# Pairing a minibinder with the sheet of an AP2 domain

An exposed β-sheet edge poses a double chemical problem: a partner must satisfy its backbone hydrogen bonds while fitting the charged and nonpolar side chains around it. Here the sheet belongs to an AP2 domain-containing protein, and a 64-residue minibinder meets it with a strand and a helix. All structures and binding effects are computed, and none has been tested experimentally.

Target sequence: MHKTAAGEKRKALQKTARDLSRDARALQKAAKHLPAARQEAQRLHGEADAALAEAEALKLQARVEDLTVWRMEKVKRTRKGTRTYSYWMACWREGDRTRNVHLGSTGKMDAEGARRKAREMKAEALGS

Starting binder: EPLLQMSFTVKSLDQARKLIESMARQAKGVGNFEATFTLINLSDEEIEEVKKMFEEEMKELYSQ

Predicted starting complex, target first:
Amino acid sequence: MHKTAAGEKRKALQKTARDLSRDARALQKAAKHLPAARQEAQRLHGEADAALAEAEALKLQARVEDLTVWRMEKVKRTRKGTRTYSYWMACWREGDRTRNVHLGSTGKMDAEGARRKAREMKAEALGS
Amino acid sequence: EPLLQMSFTVKSLDQARKLIESMARQAKGVGNFEATFTLINLSDEEIEEVKKMFEEEMKELYSQ
Repeated sequence: MHKTAAGEKRKALQKTARDLSRDARALQKAAKHLPAARQEAQRLHGEADAALAEAEALKLQARVEDLTVWRMEKVKRTRKGTRTYSYWMACWREGDRTRNVHLGSTGKMDAEGARRKAREMKAEALGS
Repeated sequence: EPLLQMSFTVKSLDQARKLIESMARQAKGVGNFEATFTLINLSDEEIEEVKKMFEEEMKELYSQ
């Protein structure tokens, strides 16, 4: 599994949820002797649930973000001088296959636009 | 917002292979990175070979 920003955030949220649930369970046991602990335990369970919900919402984004955008600049000598062609490519894993796709000219999109298009193409491919 | 950005200048197929391997070493475990390869006076056939080298190295990188 490769690191992505969304994937790392998802892992952090899942760890937070586990830690909160552990603390909440400890407080629930203490509630027999300290009734106020029940309220705090309930609050921590709520925070754990919120963290898990946020982590789940990041699942698709993390999977889609697991791609490489790369740029190819072709510099060619001609009779009239040097010509440069520049375009975006994206590469990602689908099962045991590696996809390497053309996104378009750098004149049509910047790096952010290229990454957005790559995520859209990967998401579509994963849904098909 | 890639976690890692790299840029390489390529003047031959031998150089392309070494630089793509260097890219893969730097990107190990990184799922969101960006690389630029500037290909100087390579033929269309050589350029297609560079794309193939990149794809092969990425396949190995994804396998880890």

Each design makes one edit to the incumbent, the best binder so far.

## The paired strand and the helix beside it

How does predicted affinity change with F37->Y?

Prediction: It falls sharply. On the binder's strand, F37 rests against target W70 and forms backbone hydrogen bonds with target R71 and E73. With tyrosine, no reliable bound arrangement emerges, suggesting that a hydroxyl is poorly accommodated here.

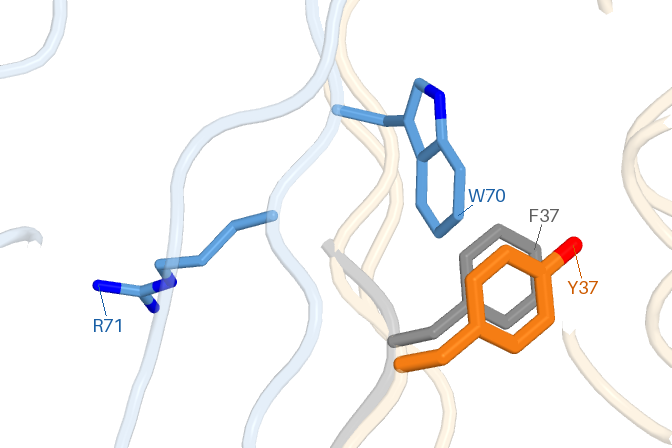
F37->Y near target W70 and R71, with the old side chain gray, the new one orange and target residues blue. These views use one predicted model apiece and draw its polar contacts as dashes; some don't hold up in repeat predictions, and the text doesn't count them.

If the binder carries F54->Y, is it expected to bind more strongly?

Prediction: No, binding weakens. F54, on the binder's helix, touches target W70 and C91, whereas tyrosine keeps only W70. The added hydroxyl may push the ring out of position.

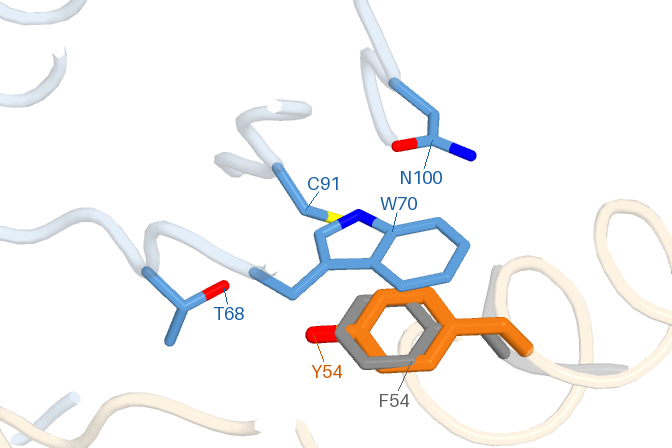
F54->Y beside target W70 and C91.

How does the A35->K design fare against the incumbent?

Prediction: It fares worse. Lysine keeps alanine's strand pairing with target R71 and reaches target W70. However, binder F33 loses target T68, and binder Y62 loses packing with target C91 and a hydrogen bond to target R93. The long, charged chain may disturb its neighbors.

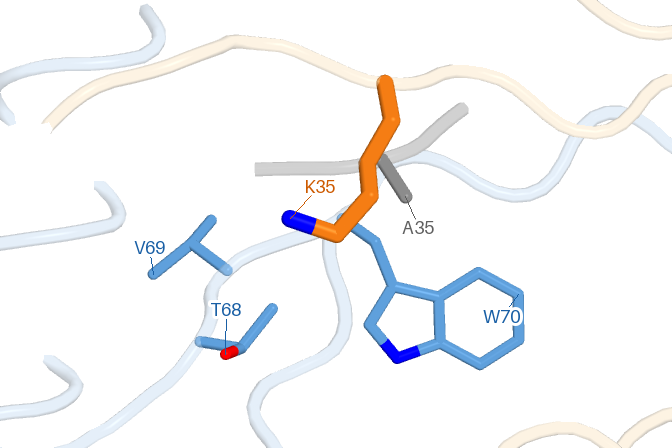
A35->K near target T68, V69 and W70.

What does Y62->W do to predicted affinity?

Prediction: It rises, and this design becomes the incumbent. Near the end of the binder's helix, both rings lie against target C91, W92, R93 and T98, and the backbone hydrogen bond to R93 persists. Tryptophan gives up contact with target H2 and a hydrogen bond to the C91 backbone, but its broader surface plausibly more than compensates.

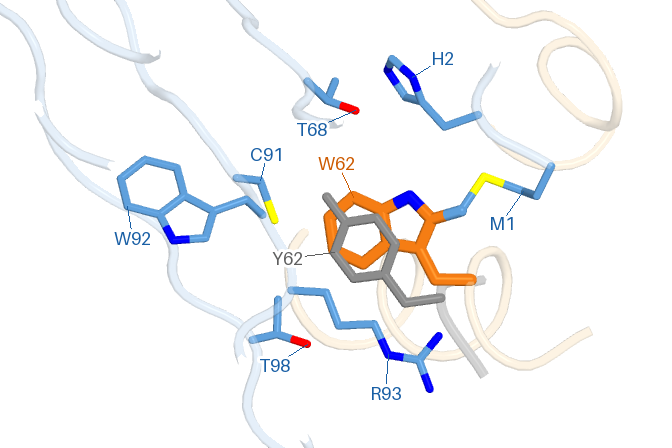
Y62->W among target H2, C91, W92, R93 and T98.

## Polar contacts, loops and the helix face

Is N41->D expected to strengthen binding?

Prediction: No, binding stays about the same, so N41 remains. In this binder loop, aspartate preserves hydrogen bonds to the backbones of target V75 and R77 and adds a salt bridge to R77. The cost of shedding water may offset that attraction.

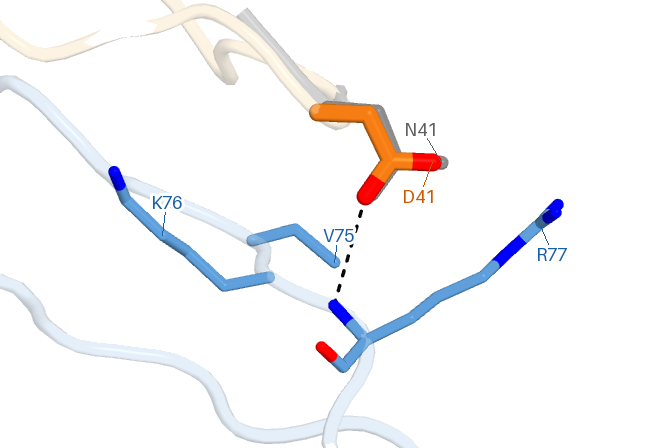
N41->D beside target V75, K76 and R77.

How does T36->E compare with the incumbent?

Prediction: It fares far worse. T36, on the binder's strand, hydrogen-bonds to target R71 and packs against both R71 and target E73. Glutamate leaves the binder without a dependable placement, perhaps because it is too long or is repelled by E73.

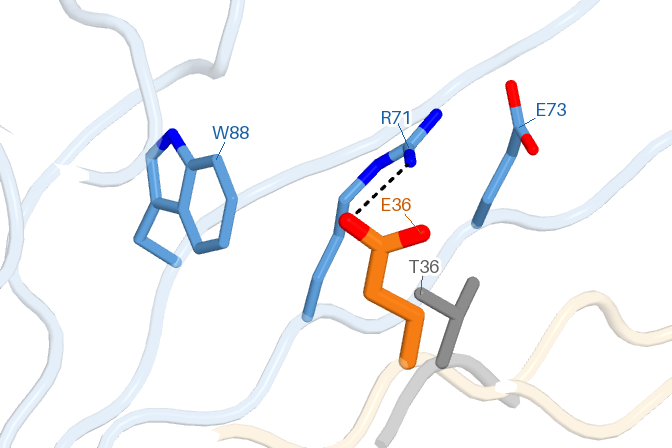
T36->E near target R71, E73 and W88.

What change in predicted affinity follows W62->L?

Prediction: It drops steeply. Leucine still touches target C91, W92 and R93, but loses target T98 and the hydrogen bond to R93. Binder E55 also leaves T98, and binder K51 loses a hydrogen bond to target N100. A smaller side chain seems to seat the helix less well.

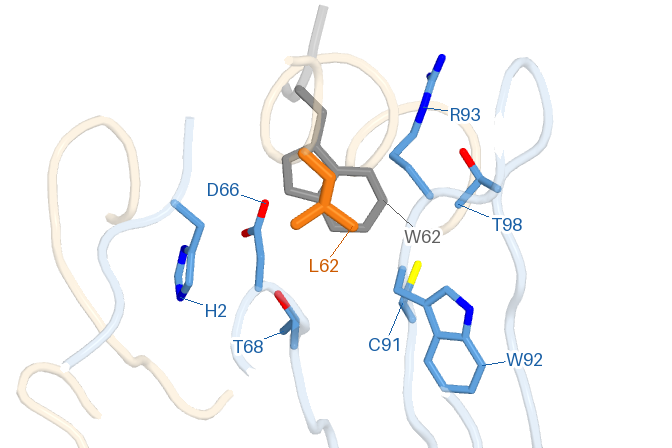
W62->L among target C91, W92, R93 and T98.

Would G31->K tighten modeled binding?

Prediction: No, it changes little, and glycine stays. Binder G31 sits in a loop that only grazes target H2 and K3. Lysine finds no lasting partner and probably faces solvent.

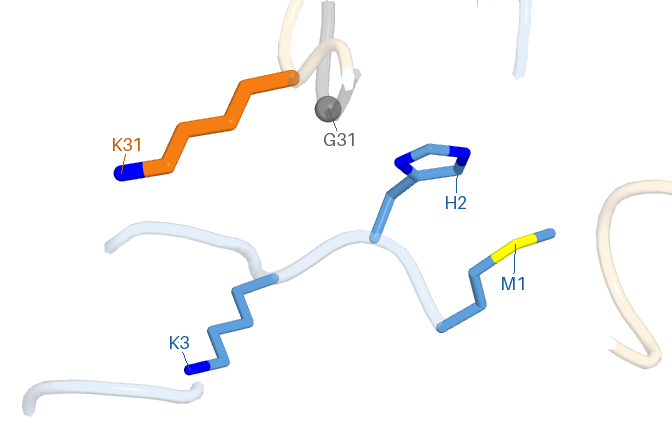
G31->K near target M1, H2 and K3.

Where does W62->I stand against the incumbent?

Prediction: It fares worse. Isoleucine retains packing with target W92 and R93 but loses target C91, T98 and the R93 hydrogen bond. Binder K51 loses its bond to target N100, while binder L42 and K59 gain bonds to target K76 and R93, respectively. These apparently cannot replace the ring, though the contacts do not explain why isoleucine costs less than leucine.

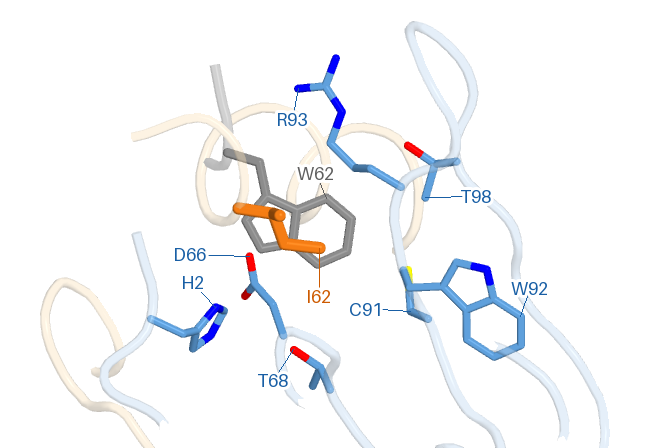
W62->I among target C91, W92, R93 and T98.

How does predicted affinity respond to F54->M?

Prediction: It falls a long way. Methionine holds target W70 but, like tyrosine, loses target C91. Binder W62 picks up target D66, while the K51 hydrogen bond to target N100 and the E55 contact with target T98 disappear. A flexible chain may brace the helix less well than a phenyl ring.

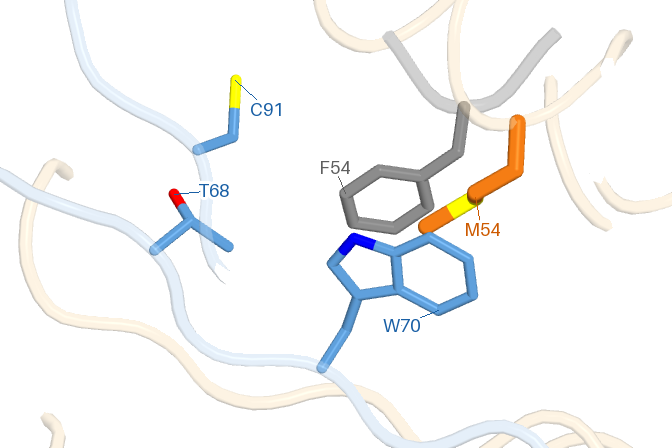
F54->M beside target T68, W70 and C91.

## The strand and the aromatic cluster

With N32->D, is stronger binding expected?

Prediction: No, it holds steady, and the edit is not kept. At the start of the binder's strand, a hydrogen bond to target R115 becomes a salt bridge. As at binder position 41, competition from water may limit the value of a charge pair.

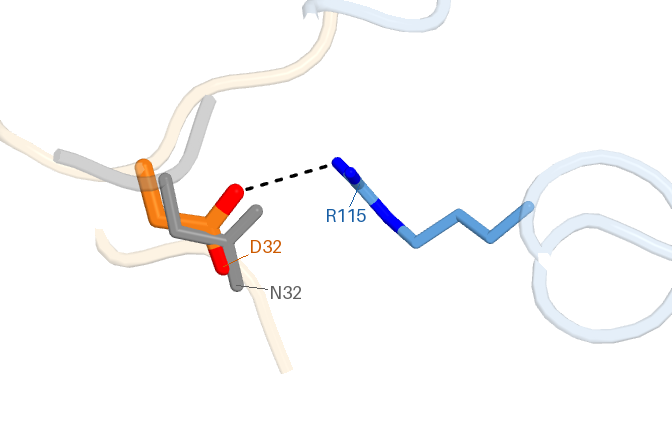
N32->D beside target R115.

How does the A35->E design fare?

Prediction: It fares much worse than the incumbent. Alanine pairs with the backbone of target R71, but glutamate yields no trustworthy complex. Together with the lysine result, this suggests that long side chains of either charge fit poorly near target W70.

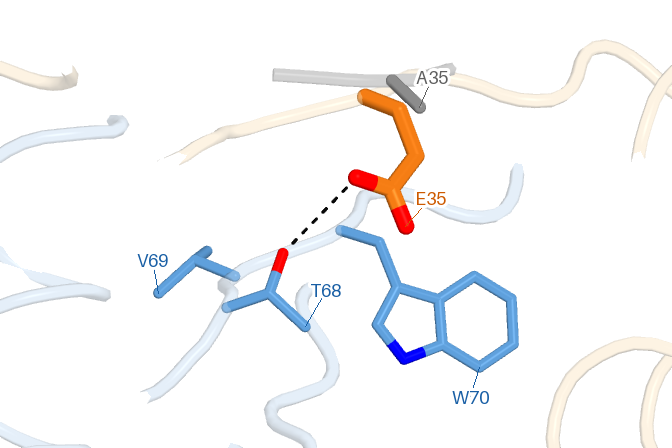
A35->E near target T68, V69 and W70.

What happens to predicted affinity with F37->S?

Prediction: It falls heavily. Serine removes the ring that covers target W70, and the binder can no longer be placed with confidence. Serine could make the same backbone bonds, so the strand pairing probably needs side-chain support.

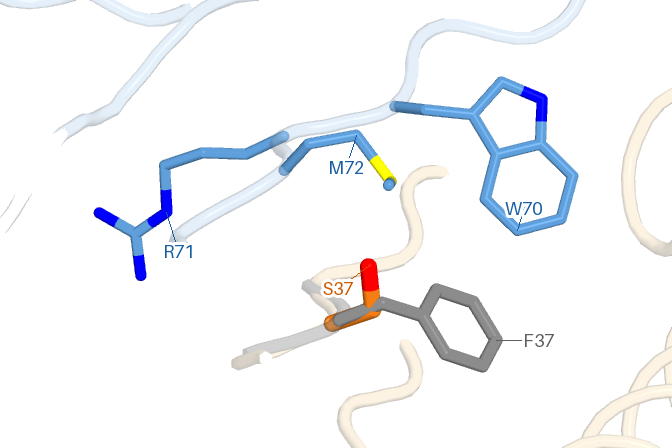
F37->S beside target W70, R71 and M72.

Does F54->N give stronger computed binding?

Prediction: No, binding weakens greatly. A small amide replaces the ring that spans target W70 and C91, and no convincing complex results. Tyrosine, methionine and asparagine all fall short, pointing to a need for both aromatic shape and nonpolar character.

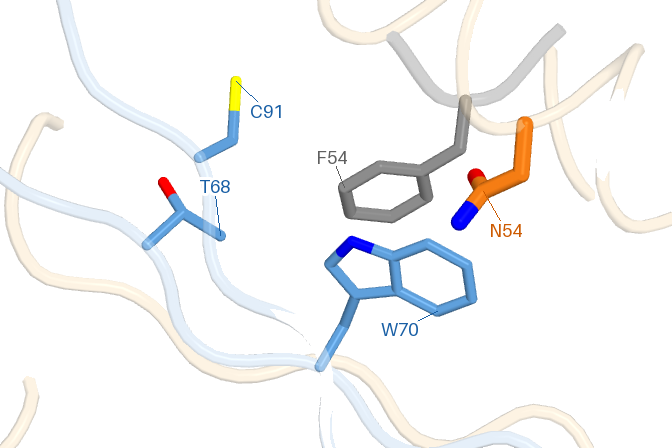
F54->N beside target T68, W70 and C91.

How does F37->K measure up to the incumbent?

Prediction: It fares far worse. Phenylalanine's packing against target W70 gives way to an uncertain binding arrangement. Lysine can interact favorably with aromatic rings, but the tyrosine, serine and lysine results suggest that this spot disfavors polar groups.

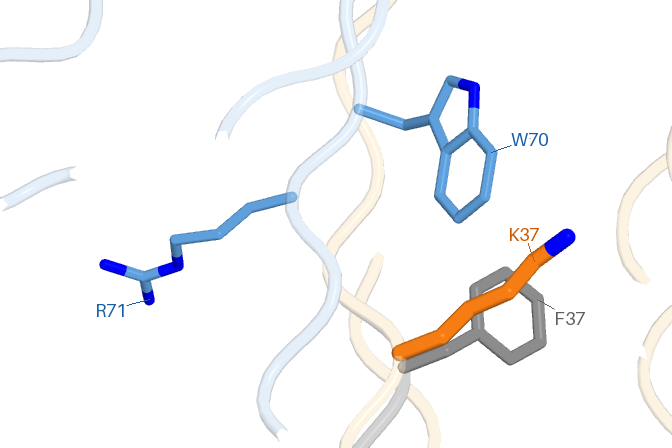
F37->K near target W70 and R71.

How does A35->P alter predicted affinity?

Prediction: It rises, making this design, which also carries W62, the incumbent. Proline adds packing against target W70 and keeps the backbone bond with target R71, which it can accept through its carbonyl despite lacking an amide hydrogen. Binder E34 gains contact with target W88, and binder L42 a backbone hydrogen bond to target K76. Lysine also reaches W70, so the benefit plausibly lies in a compact, uncharged ring that restrains the backbone.

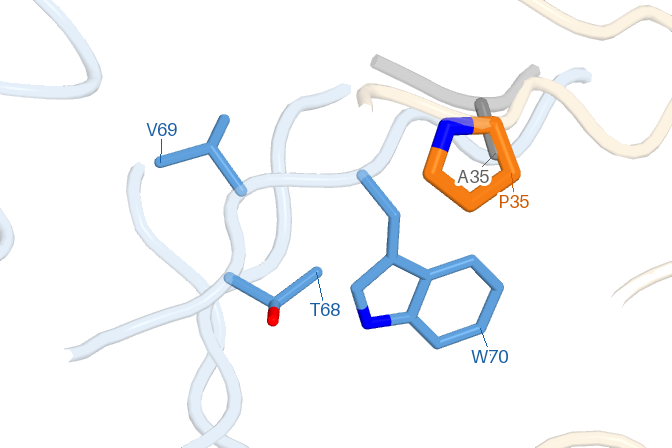
A35->P near target T68, V69 and W70.

## The flanks of the interface

On this incumbent, is N41->D expected to improve binding?

Prediction: No, it again stays about level, and N41 is retained. Aspartate keeps the hydrogen bonds to target V75 and R77 and adds packing against R77, this time without a salt bridge. Either residue appears adequate for this loop.

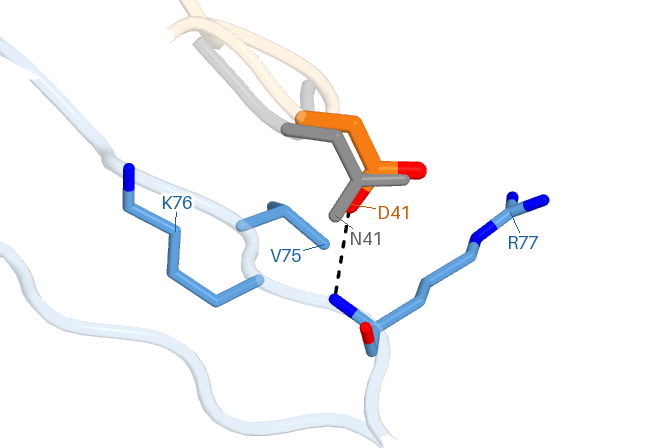
N41->D alongside target V75, K76 and R77.

How does E55->W fare against the incumbent?

Prediction: It fares worse. E55, on the binder's helix, touches target T98 and N100. Tryptophan keeps only T98, and binder L42 loses its bond to target K76. The bulky ring may be a poor match for this polar patch.

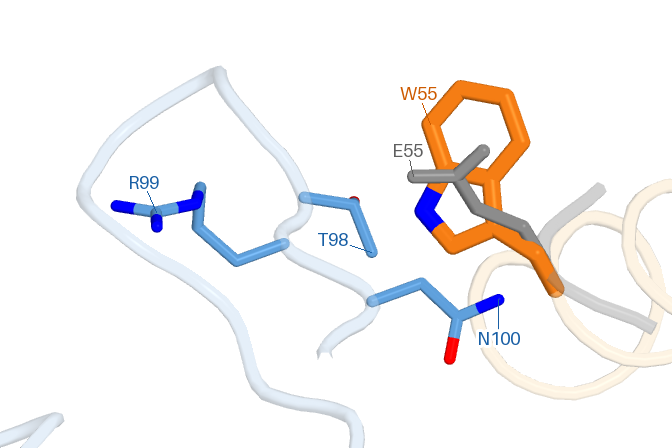
E55->W beside target T98, R99 and N100.

What is the effect of E34->D on predicted affinity?

Prediction: It drops sharply. E34, on the binder's strand, lies against target W88, whereas aspartate merely brushes target V69 and W88. The charge is unchanged, so the missing methylene probably costs reach, and aspartate's lower preference for strands may contribute.

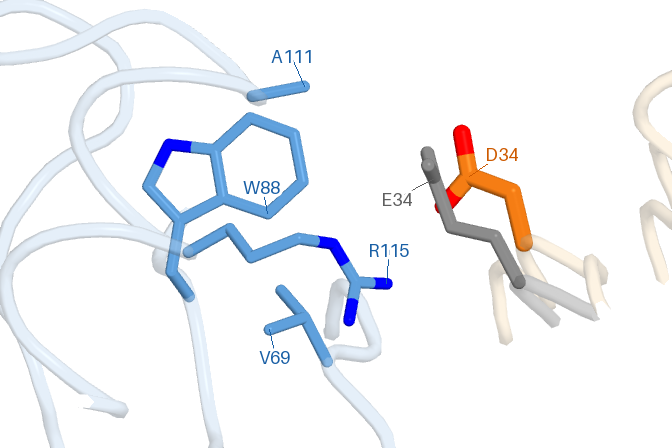
E34->D near target V69, W88, A111 and R115.

## The whole interface

The best design overall carries A35->P + Y62->W and is predicted to bind far better than the starting binder, with a confidently modeled interface.

Final binder: EPLLQMSFTVKSLDQARKLIESMARQAKGVGNFEPTFTLINLSDEEIEEVKKMFEEEMKELWSQ

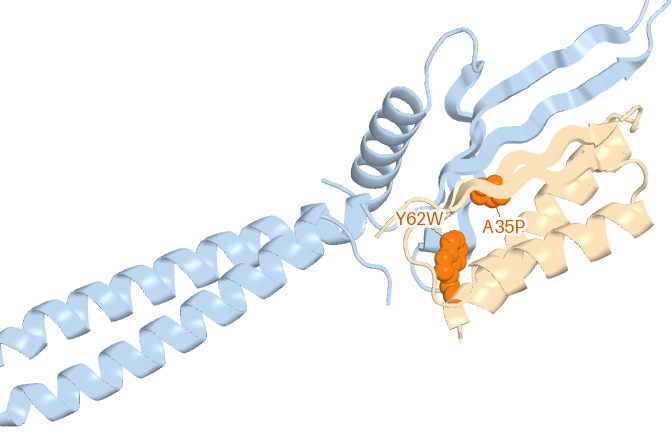
The final complex, with the target pale blue, the binder pale orange and side chains that differ from the start as orange spheres.

The predictions favor a binder strand and adjoining loop that pair with the backbone of target R71, E73 and V75, supported by nonpolar packing around target W70. That packing works best with compact proline at binder position 35 and phenylalanine at 37 and 54. At binder position 62, they favor a broad tryptophan ring against target C91, W92, R93 and T98.

Among the binder's polar residues, they favor keeping E34 for its reach to target W88, T36 beside target R71 and E73, and E55 against target T98 and N100. The charges tried at binder positions 31, 32 and 41 make little predicted difference. The substitutions to avoid, by these predictions, are long charged chains at 35 or 36, polar groups at 37 or 54, nonaromatic residues at 54 or 62, a shorter acid at 34 and a bulky ring at 55.